# Side-chain changes in a nanobody designed against a RelE/StbE toxin

The target is a type II toxin-antitoxin system mRNA interferase toxin of the RelE/StbE family, from Leptolyngbyaceae.

Target sequence: MAYRVEFKTEALAEIERLSPTNQERVLRKIRWLGDHFEQLTPQALTGNLSGLFKLRIGDYRSLYSFNDETELITIHRIGHRSGIYL

Starting nanobody, numbered sequentially along the chain: EVQLVESGGGLVQTGDSLRLSCAASGSSLIFGTRAWFRQAPGKQRELVARVNILGDTTYADFAKVRFTISRDTAKQTVYLQMSSLRPEDTAVYYCAVPSPDGTYWGQGTQVTVSS

The two are predicted to dock like this:
């Protein structure tokens, strides 16, 4: 069963600032995350990002949360791996 | 800046259908979620439906069966197909795009459903 995806407005603004090629890659990978989430082991973050999980998209990362009862993934942040954990 | 222009409202009879359109222009919120809200006289503005760039939708309970939201990203246009209209659907319908700086609203289009 596919999970629905919702975006925080900040994440959408972050996508808008990427190149067209990276926008396509990010959206395609996020759709894949929703479609396959039941078969995945989420990669949890720690510290001040506890409660969030990461999705790797080449040099970029998406930080997300999920709710298994509603089958919903919420995308919080999208950014380059070098800066997104700060 | 995003400019939103709704169209397709009008006076119809109970049981009729209408299709509302909202065209977005101006600065790029190409990936932003698109939403329809409505406001009847004397009531608070309420969500009707929203659709995101991936095509995932959310509907208010009153809209789940009778209304369908869709978007055409190439045209930057969002639609609301309304079926089986009732007098209680009479309202001004607003197109909306949420952003980190607040929500952009259209001017609204009146839908009036007579008995």
């Amino acid at each position: 069963m596919a999970y629905r995806v919702e975006f925080k407005t900040e994440a959408l603004a972050e996508i808008e600032r990427l190149s067209p090629t990276n926008q396509e890659r990010v959206l395609r990978k996020i759709r894949w995350l929703g479609d396959h989430f039941e078969q995945l082991t989420p990669q949890a973050l720690t510290g001040n990002l506890s409660g969030l999980f990461k999705l790797r998209i080449g040099d970029y990362r998406s930080l997300y949360s999920f709710n298994d009862e509603t089958e919903l993934i919420t995308i919080h942040r999208i950014g380059h791996r070098s800066g997104i954990y700060l | 800046e995003v400019q939103l222009v709704e169209s397709g409202g009008g006076l119809v009879q109970t049981g009729d259908s209408l299709r509302l359109s909202c065209a977005a222009s101006g600065s790029s919120l190409i990936f932003g979620t698109r939403a329809w809200f409505r406001q009847a006289p004397g009531k608070q503005r309420e969500l009707v439906a929203r659709v995101n760039i991936l095509g995932d939708t959310t509907y208010a309970d009153f809209a789940k069966v009778r209304f369908t939201i869709s978007r055409d990203t190439a045209k930057q246009t969002v639609y609301l197909q309304m079926s089986s209209l009732r007098p209680e659907d009479t309202a001004v319908y607003y197109c909306a795009v949420p952003s980190p700086d607040g929500t952009y609203w259209g001017q609204g289009t009146q839908v009036t459903v007579s008995s």

All structures and binding outcomes here are computational predictions, and none was measured experimentally.

## Trial 1: T to K at position 33

Lysine replaced T33, which sat in the binder's CDR1 loop and only grazed target L12. The variant ranked worse than the starting design, which remained the current lead. It could not be placed reliably on the target, so the cause is uncertain, although a long, charged side chain may fit poorly beside leucine.

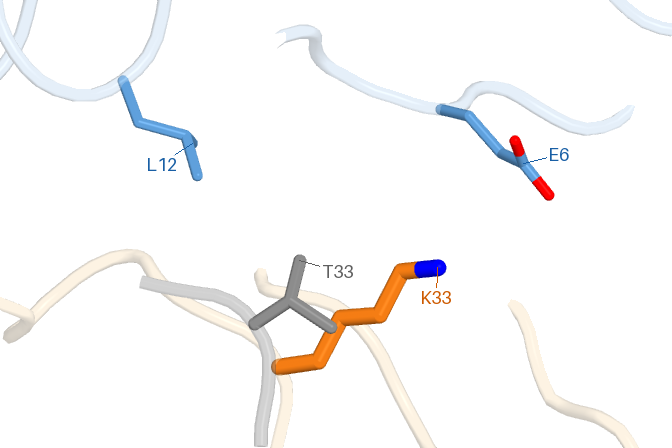
T to K at position 33 near target E6 and L12, with the old side chain gray, the new one orange and target residues blue. The close-ups each come from a single predicted structure, whose polar contacts are dashed; the text counts only contacts that most of the models share.

## Trial 2: D to L at position 56

In CDR2, D56 lay against target R4, hydrogen-bonded to the backbone of target V5 and formed a salt bridge with target R31. Leucine here was expected to reduce affinity. No dependable binding geometry emerged, but the loss of the carboxylate's polar interactions may have contributed.

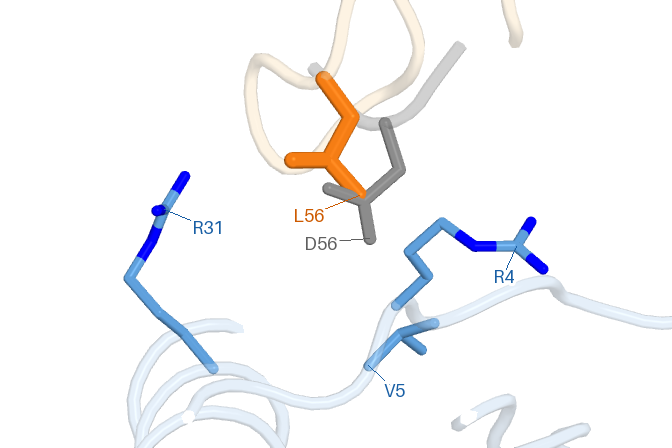
D to L at position 56, with target R4, V5 and R31.

## Trial 3: S to K at position 28, I to V at 53, L to H at 54

Binder S28 brushed target E16. Binder I53 and L54 both rested on target F7 and L27, with L54 also reaching target V5 and R31. This combination ranked far worse, and its placement was unresolved. Polar histidine may suit this largely hydrophobic patch between strand and helix poorly, though the three changes cannot be separated.

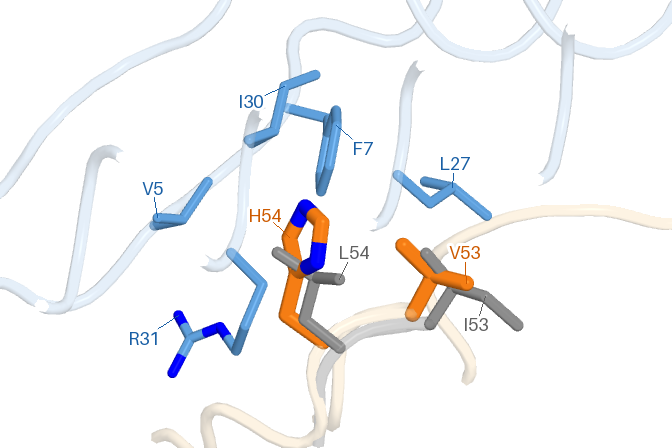
L to H at position 54 and I to V at 53, overlaid on the earlier pose beside target V5, F7 and L27.

## Trial 4: S to K at position 28, L to I at 54, D to M at 56

Binder S28 lay at the fringe by target E16, while L54 covered the hydrophobic patch and D56 paired with target R31. The variant ranked about level with the current lead and was not kept.

Binder K28 found no lasting partner. I54 preserved leucine's packing and added a backbone hydrogen bond to target R31, while M56 lay against target R4, V5 and R31. The salt bridge was therefore dispensable in this setting, perhaps because the new contacts compensated.

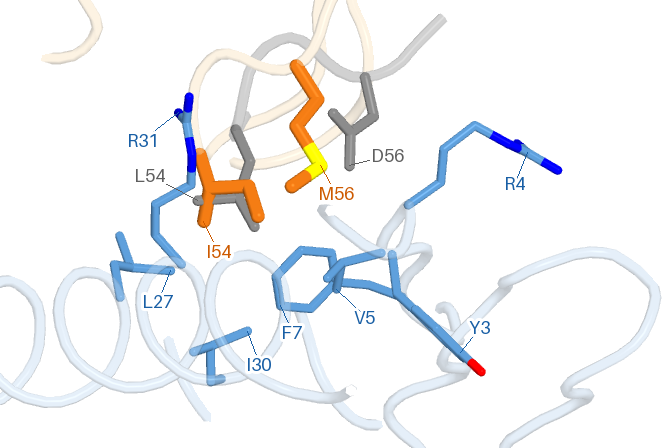
L to I at position 54 and D to M at 56, with target R4, V5, F7, L27 and R31.

## Trial 5: L to N at position 29

Binder L29 made only glancing contact with target E16. Changing it to asparagine left the ranking essentially unchanged, and the current lead stood. N29 touched the same residue just as lightly, suggesting that this side chain contributed little.

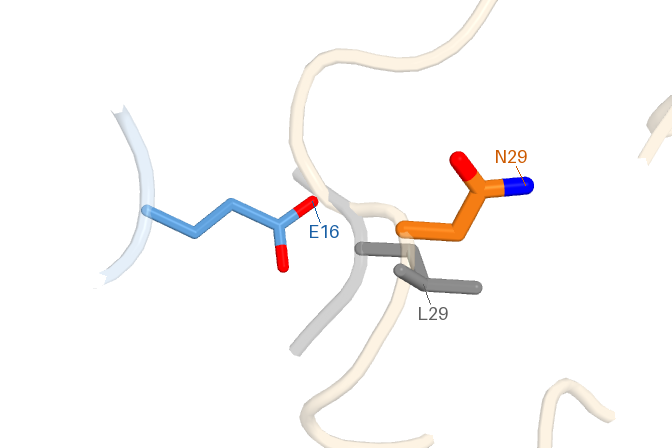
L to N at position 29, beside target E16.

## Trial 6: L to M at position 29, L to E at 54, T to I at 57

Binder L29 and T57 skimmed target E16 and R4, respectively, whereas L54 sat on the hydrophobic patch. Together, the changes were expected to reduce affinity sharply, and no reliable complex was predicted. Burying glutamate's charge among nonpolar side chains is a plausible cause, though it was not tested alone.

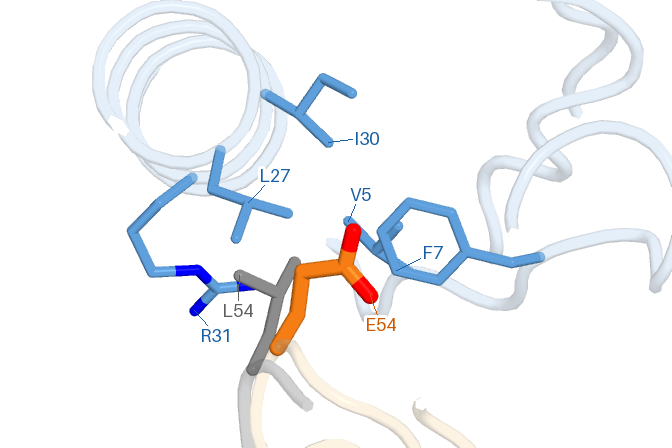
L to E at position 54, overlaid on the earlier pose near target V5, F7, L27 and R31.

## Trial 7: N to R at position 52, L to G at 54, D to Y at 56

Binder N52 and D56 both hydrogen-bonded to the backbone of target V5, and N52 joined L54 against target F7. The result ranked far worse, with no trustworthy pose. Removing the leucine side chain while enlarging two compact polar residues probably disrupted the fit of CDR2.

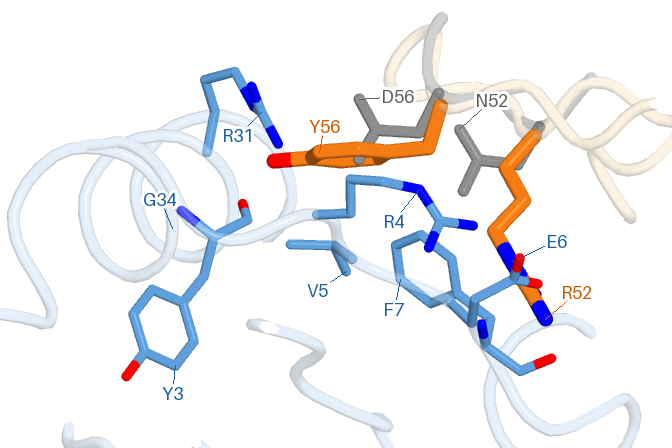
N to R at position 52 and D to Y at 56, overlaid on the earlier pose with target R4, V5, F7 and R31.

## Trial 8: N to W at position 52

This change isolated binder N52, with its contacts to target F7 and the V5 backbone. Predicted affinity fell steeply. The new contacts could not be established, but tryptophan is probably too bulky to reproduce asparagine's close approach to the target strand.

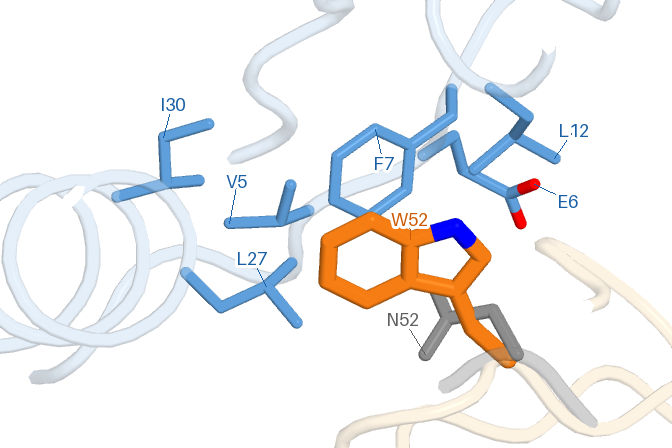
N to W at position 52, overlaid on the earlier pose with target V5, E6 and F7.

## Trial 9: I to Q at position 53

Binder I53 nestled against target F7 and L27. With glutamine in its place, the design ranked far worse and lacked a convincing pose. An amide may pay to shed water here without finding hydrogen-bond partners on these nonpolar side chains.

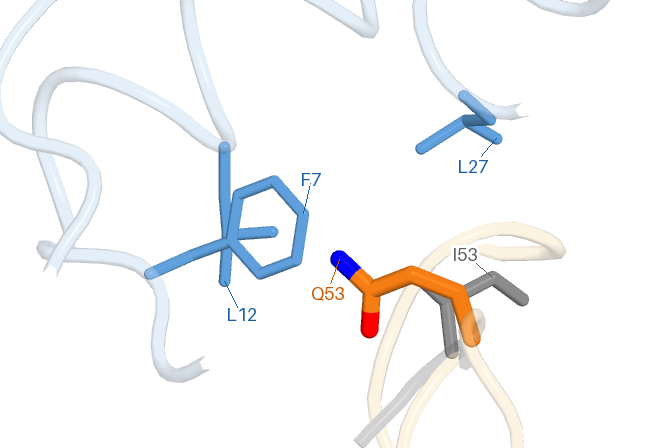
I to Q at position 53, with target F7, L12 and L27.

## Trial 10: I to F at position 30, I to L at 53, D to G at 56

Binder I30 made a backbone hydrogen bond to target E16, I53 touched the hydrophobic patch, and D56 linked to target V5 and R31. This set was expected to reduce affinity greatly. Its geometry remained uncertain, leaving altered side-chain shapes and a more flexible CDR2 as possible explanations.

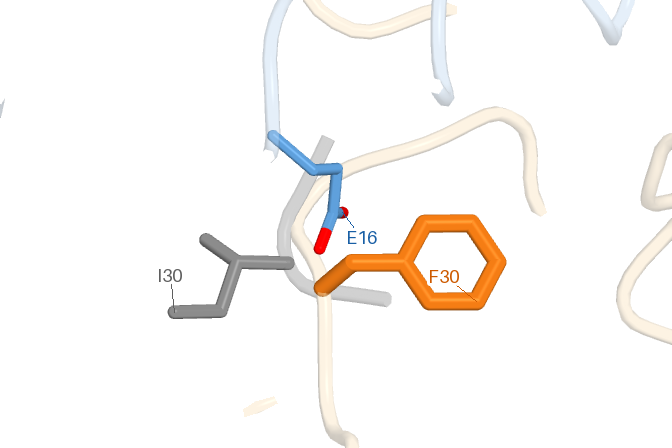
I to F at position 30, overlaid on the earlier pose beside target E16.

## Trial 11: I to L at position 30, L to R at 54, S to D at 99

Binder I30 bonded to target E16 through its backbone, L54 occupied the patch, and S99 in CDR3 grazed target T9. The variant ranked far worse and could not be positioned with certainty. Arginine is a reasonable suspect among the three, since it would bring positive charge onto a nonpolar surface beside target R31.

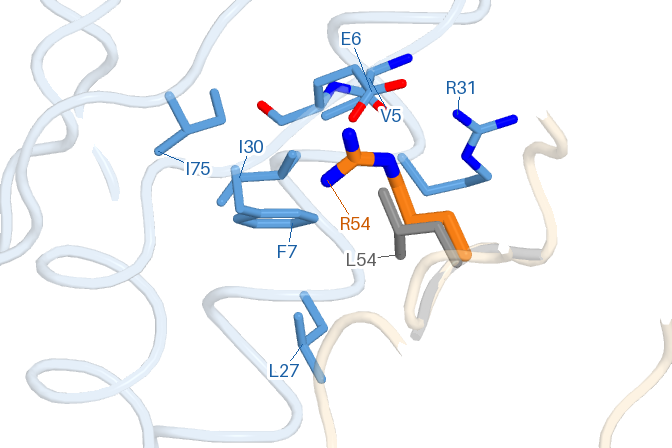
L to R at position 54, overlaid on the earlier pose with target V5, F7, L27 and R31.

## Trial 12: P to D at position 100

In CDR3, P100 rested against target T9. Aspartate was expected to enhance affinity, and this variant became the current lead.

D100 lay against target K8 and hydrogen-bonded to both the backbone and side chain of target T9. Neighboring binder D101 also gained packing against that threonine. The benefit probably came from a carboxylate accepting hydrogen bonds that proline's ring cannot, at the start of a target helix, where backbone NH groups often lack partners.

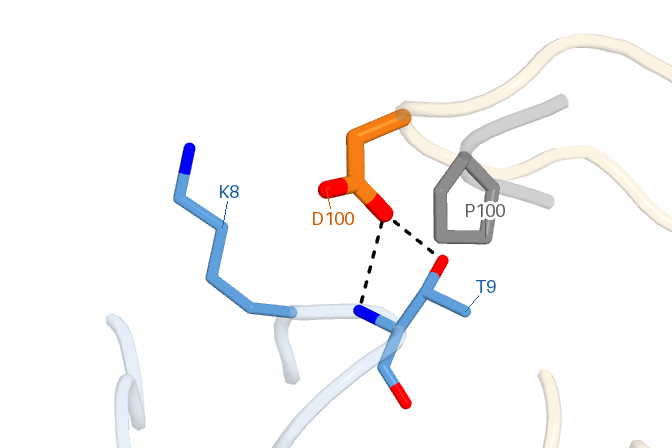
P to D at position 100 near target K8 and T9, with the earlier binder overlaid on the variant's pose.

## Trial 13: P to K at position 98

Binder P98 had no persistent contact with the target. Lysine there ranked far worse than the current lead. K98 found no partner either, but contacts vanished elsewhere: binder F31 with target L27, binder D56 with the target V5 backbone, and binder D101 with target T9. Proline may support the interface indirectly by holding CDR3 in shape.

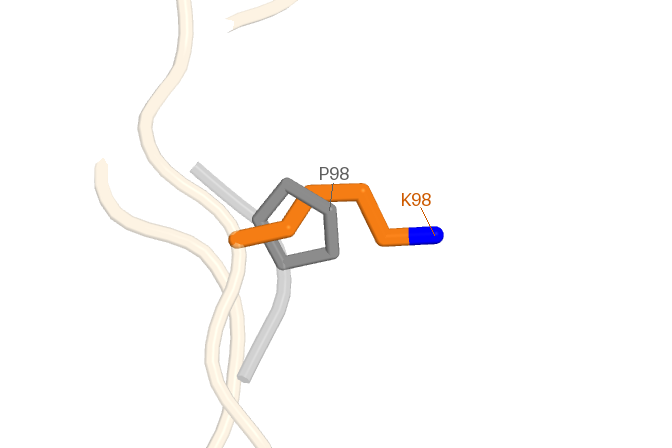
P to K at position 98, with no target residue near enough to draw.

## Trial 14: I to L at position 30, D to H at 56, T to S at 58

In the current lead, binder I30 touched target E16 and made a backbone hydrogen bond to it. Binder D56 bonded to target V5 and R31, and T58 just reached target R4. The changes brought a large drop in predicted affinity.

L30 preserved both contacts, but H56 merely leaned on target V5, and S58 lost touch with the target. Losing aspartate's polar interactions with little in return may explain the drop, although no change was isolated.

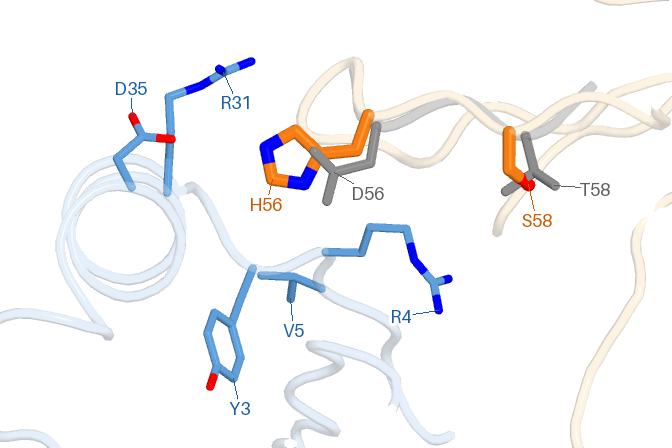
D to H at position 56 and T to S at 58, with target R4, V5 and R31.

## Trial 15: S to K at position 28, I to N at 53, L to G at 54

Binder S28 brushed target E16, while I53 and L54 covered the patch, with L54 now also reaching target I30. The design ranked far worse, and no credible pose was found. Stripping both hydrophobic side chains from CDR2 seems the likeliest cause, since K28 had been tolerated in trial 4.

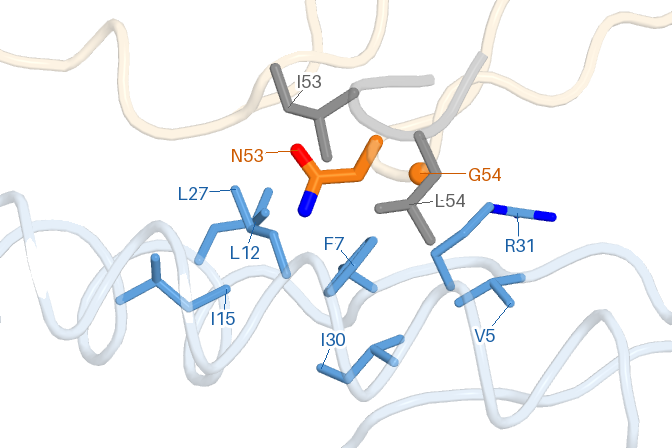
L to G at position 54 and I to N at 53, overlaid on the earlier pose with target V5, F7, L27 and I30.

## Trial 16: S to A at position 99

Binder S99 lightly touched target T9. Alanine ranked about the same and was not carried forward. A99 kept that faint contact, while binder D101 lost its packing on the threonine, suggesting that neither this packing nor the serine hydroxyl was essential.

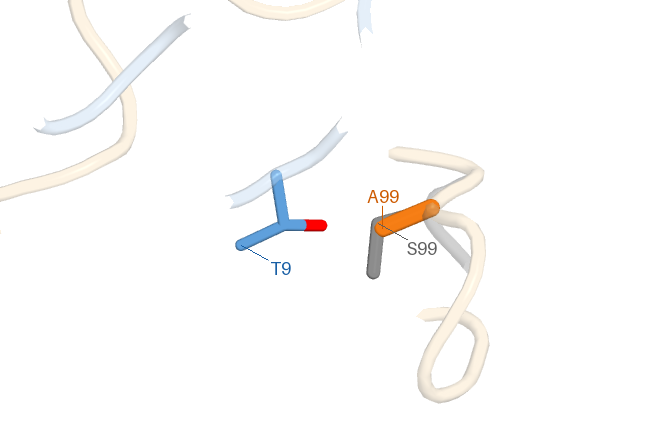
S to A at position 99, beside target T9.

## Trial 17: G to S at position 32

In CDR1, G32 skimmed target L12. Serine was expected to reduce affinity. It made the same marginal contact, so the contacts do not explain the result; the loop may need glycine's backbone freedom.

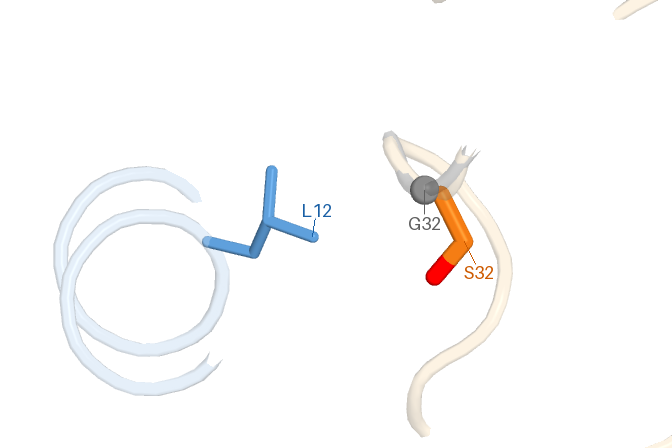
G to S at position 32, beside target L12.

## Trial 18: L to A at position 29, R to K at 50, L to K at 54

In the current lead, binder L29 made a backbone hydrogen bond to target E16, R50 grazed target E6, and L54 filled the patch. This variant ranked far worse, with its placement unsettled. Like trials 6 and 11, it suggested that charge is unwelcome at position 54, though other changes accompanied each test.

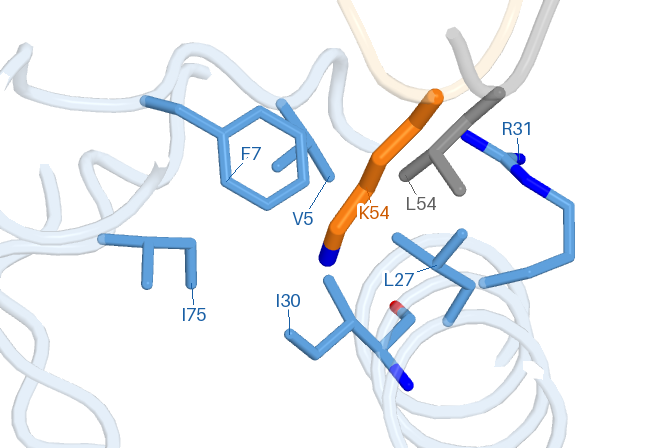
L to K at position 54, overlaid on the earlier pose with target V5, F7, L27 and R31.

## Trial 19: F to L at position 31, L to F at 54, S to L at 99

Binder F31 lay against target I15, E16, Q23 and L27. Binder L54 contacted target V5, F7, L27, I30 and R31, and S99 brushed target T9. The combination ranked better and became the current lead.

F54 kept all of leucine's partners, L31 retained target I15 and L27, and L99 grazed target T9 and L12. Binder T33 and D101 gained hydrogen bonds to target E6 and T9, respectively, while binder I53 lost its packing and D56 its bond to the target V5 backbone. The larger aromatic ring may fill the patch more fully, with the smaller L31 making room, but the credit belongs to the set.

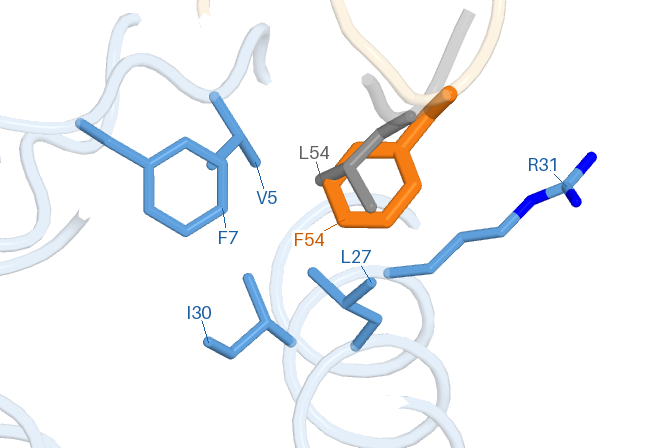
L to F at position 54, with target V5, F7, L27, I30 and R31.

## The final design and what the target wants

The best design came from trial 19 and ranked far better than the start, although its interface was predicted with only moderate certainty. It carried F to L at position 31, L to F at 54, S to L at 99 and P to D at 100.

Final sequence: EVQLVESGGGLVQTGDSLRLSCAASGSSLILGTRAWFRQAPGKQRELVARVNIFGDTTYADFAKVRFTISRDTAKQTVYLQMSSLRPEDTAVYYCAVPLDDGTYWGQGTQVTVSS

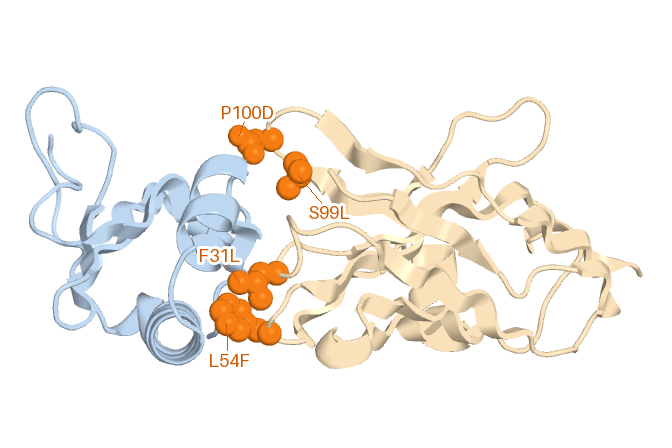
The whole final complex, with the target pale blue, the binder pale orange and side chains that differ from the start as orange spheres.

The predictions favor a substantial hydrophobic side chain at binder position 54, facing target V5, F7, L27 and I30. Leucine and isoleucine were both accommodated, and phenylalanine did best in the company of L31 and L99. Binder position 31 extends this nonpolar contact to target I15.

Around that core, they favor compact polar residues: binder N52 against the target V5 backbone, and binder D100, supported by D101, at target T9. In the final model, binder T33 and R50 engaged target E6, and the backbone at binder positions 29 and 30 held target E16.

The predictions argue against bulk at binder position 52, polar amides at 53, lysine at 33 or 98, and serine at 32. Charge, histidine and glycine at 54 also look unfavorable, although they were tried only in combinations. Binder D56 seems best retained unless other contacts make up for its loss.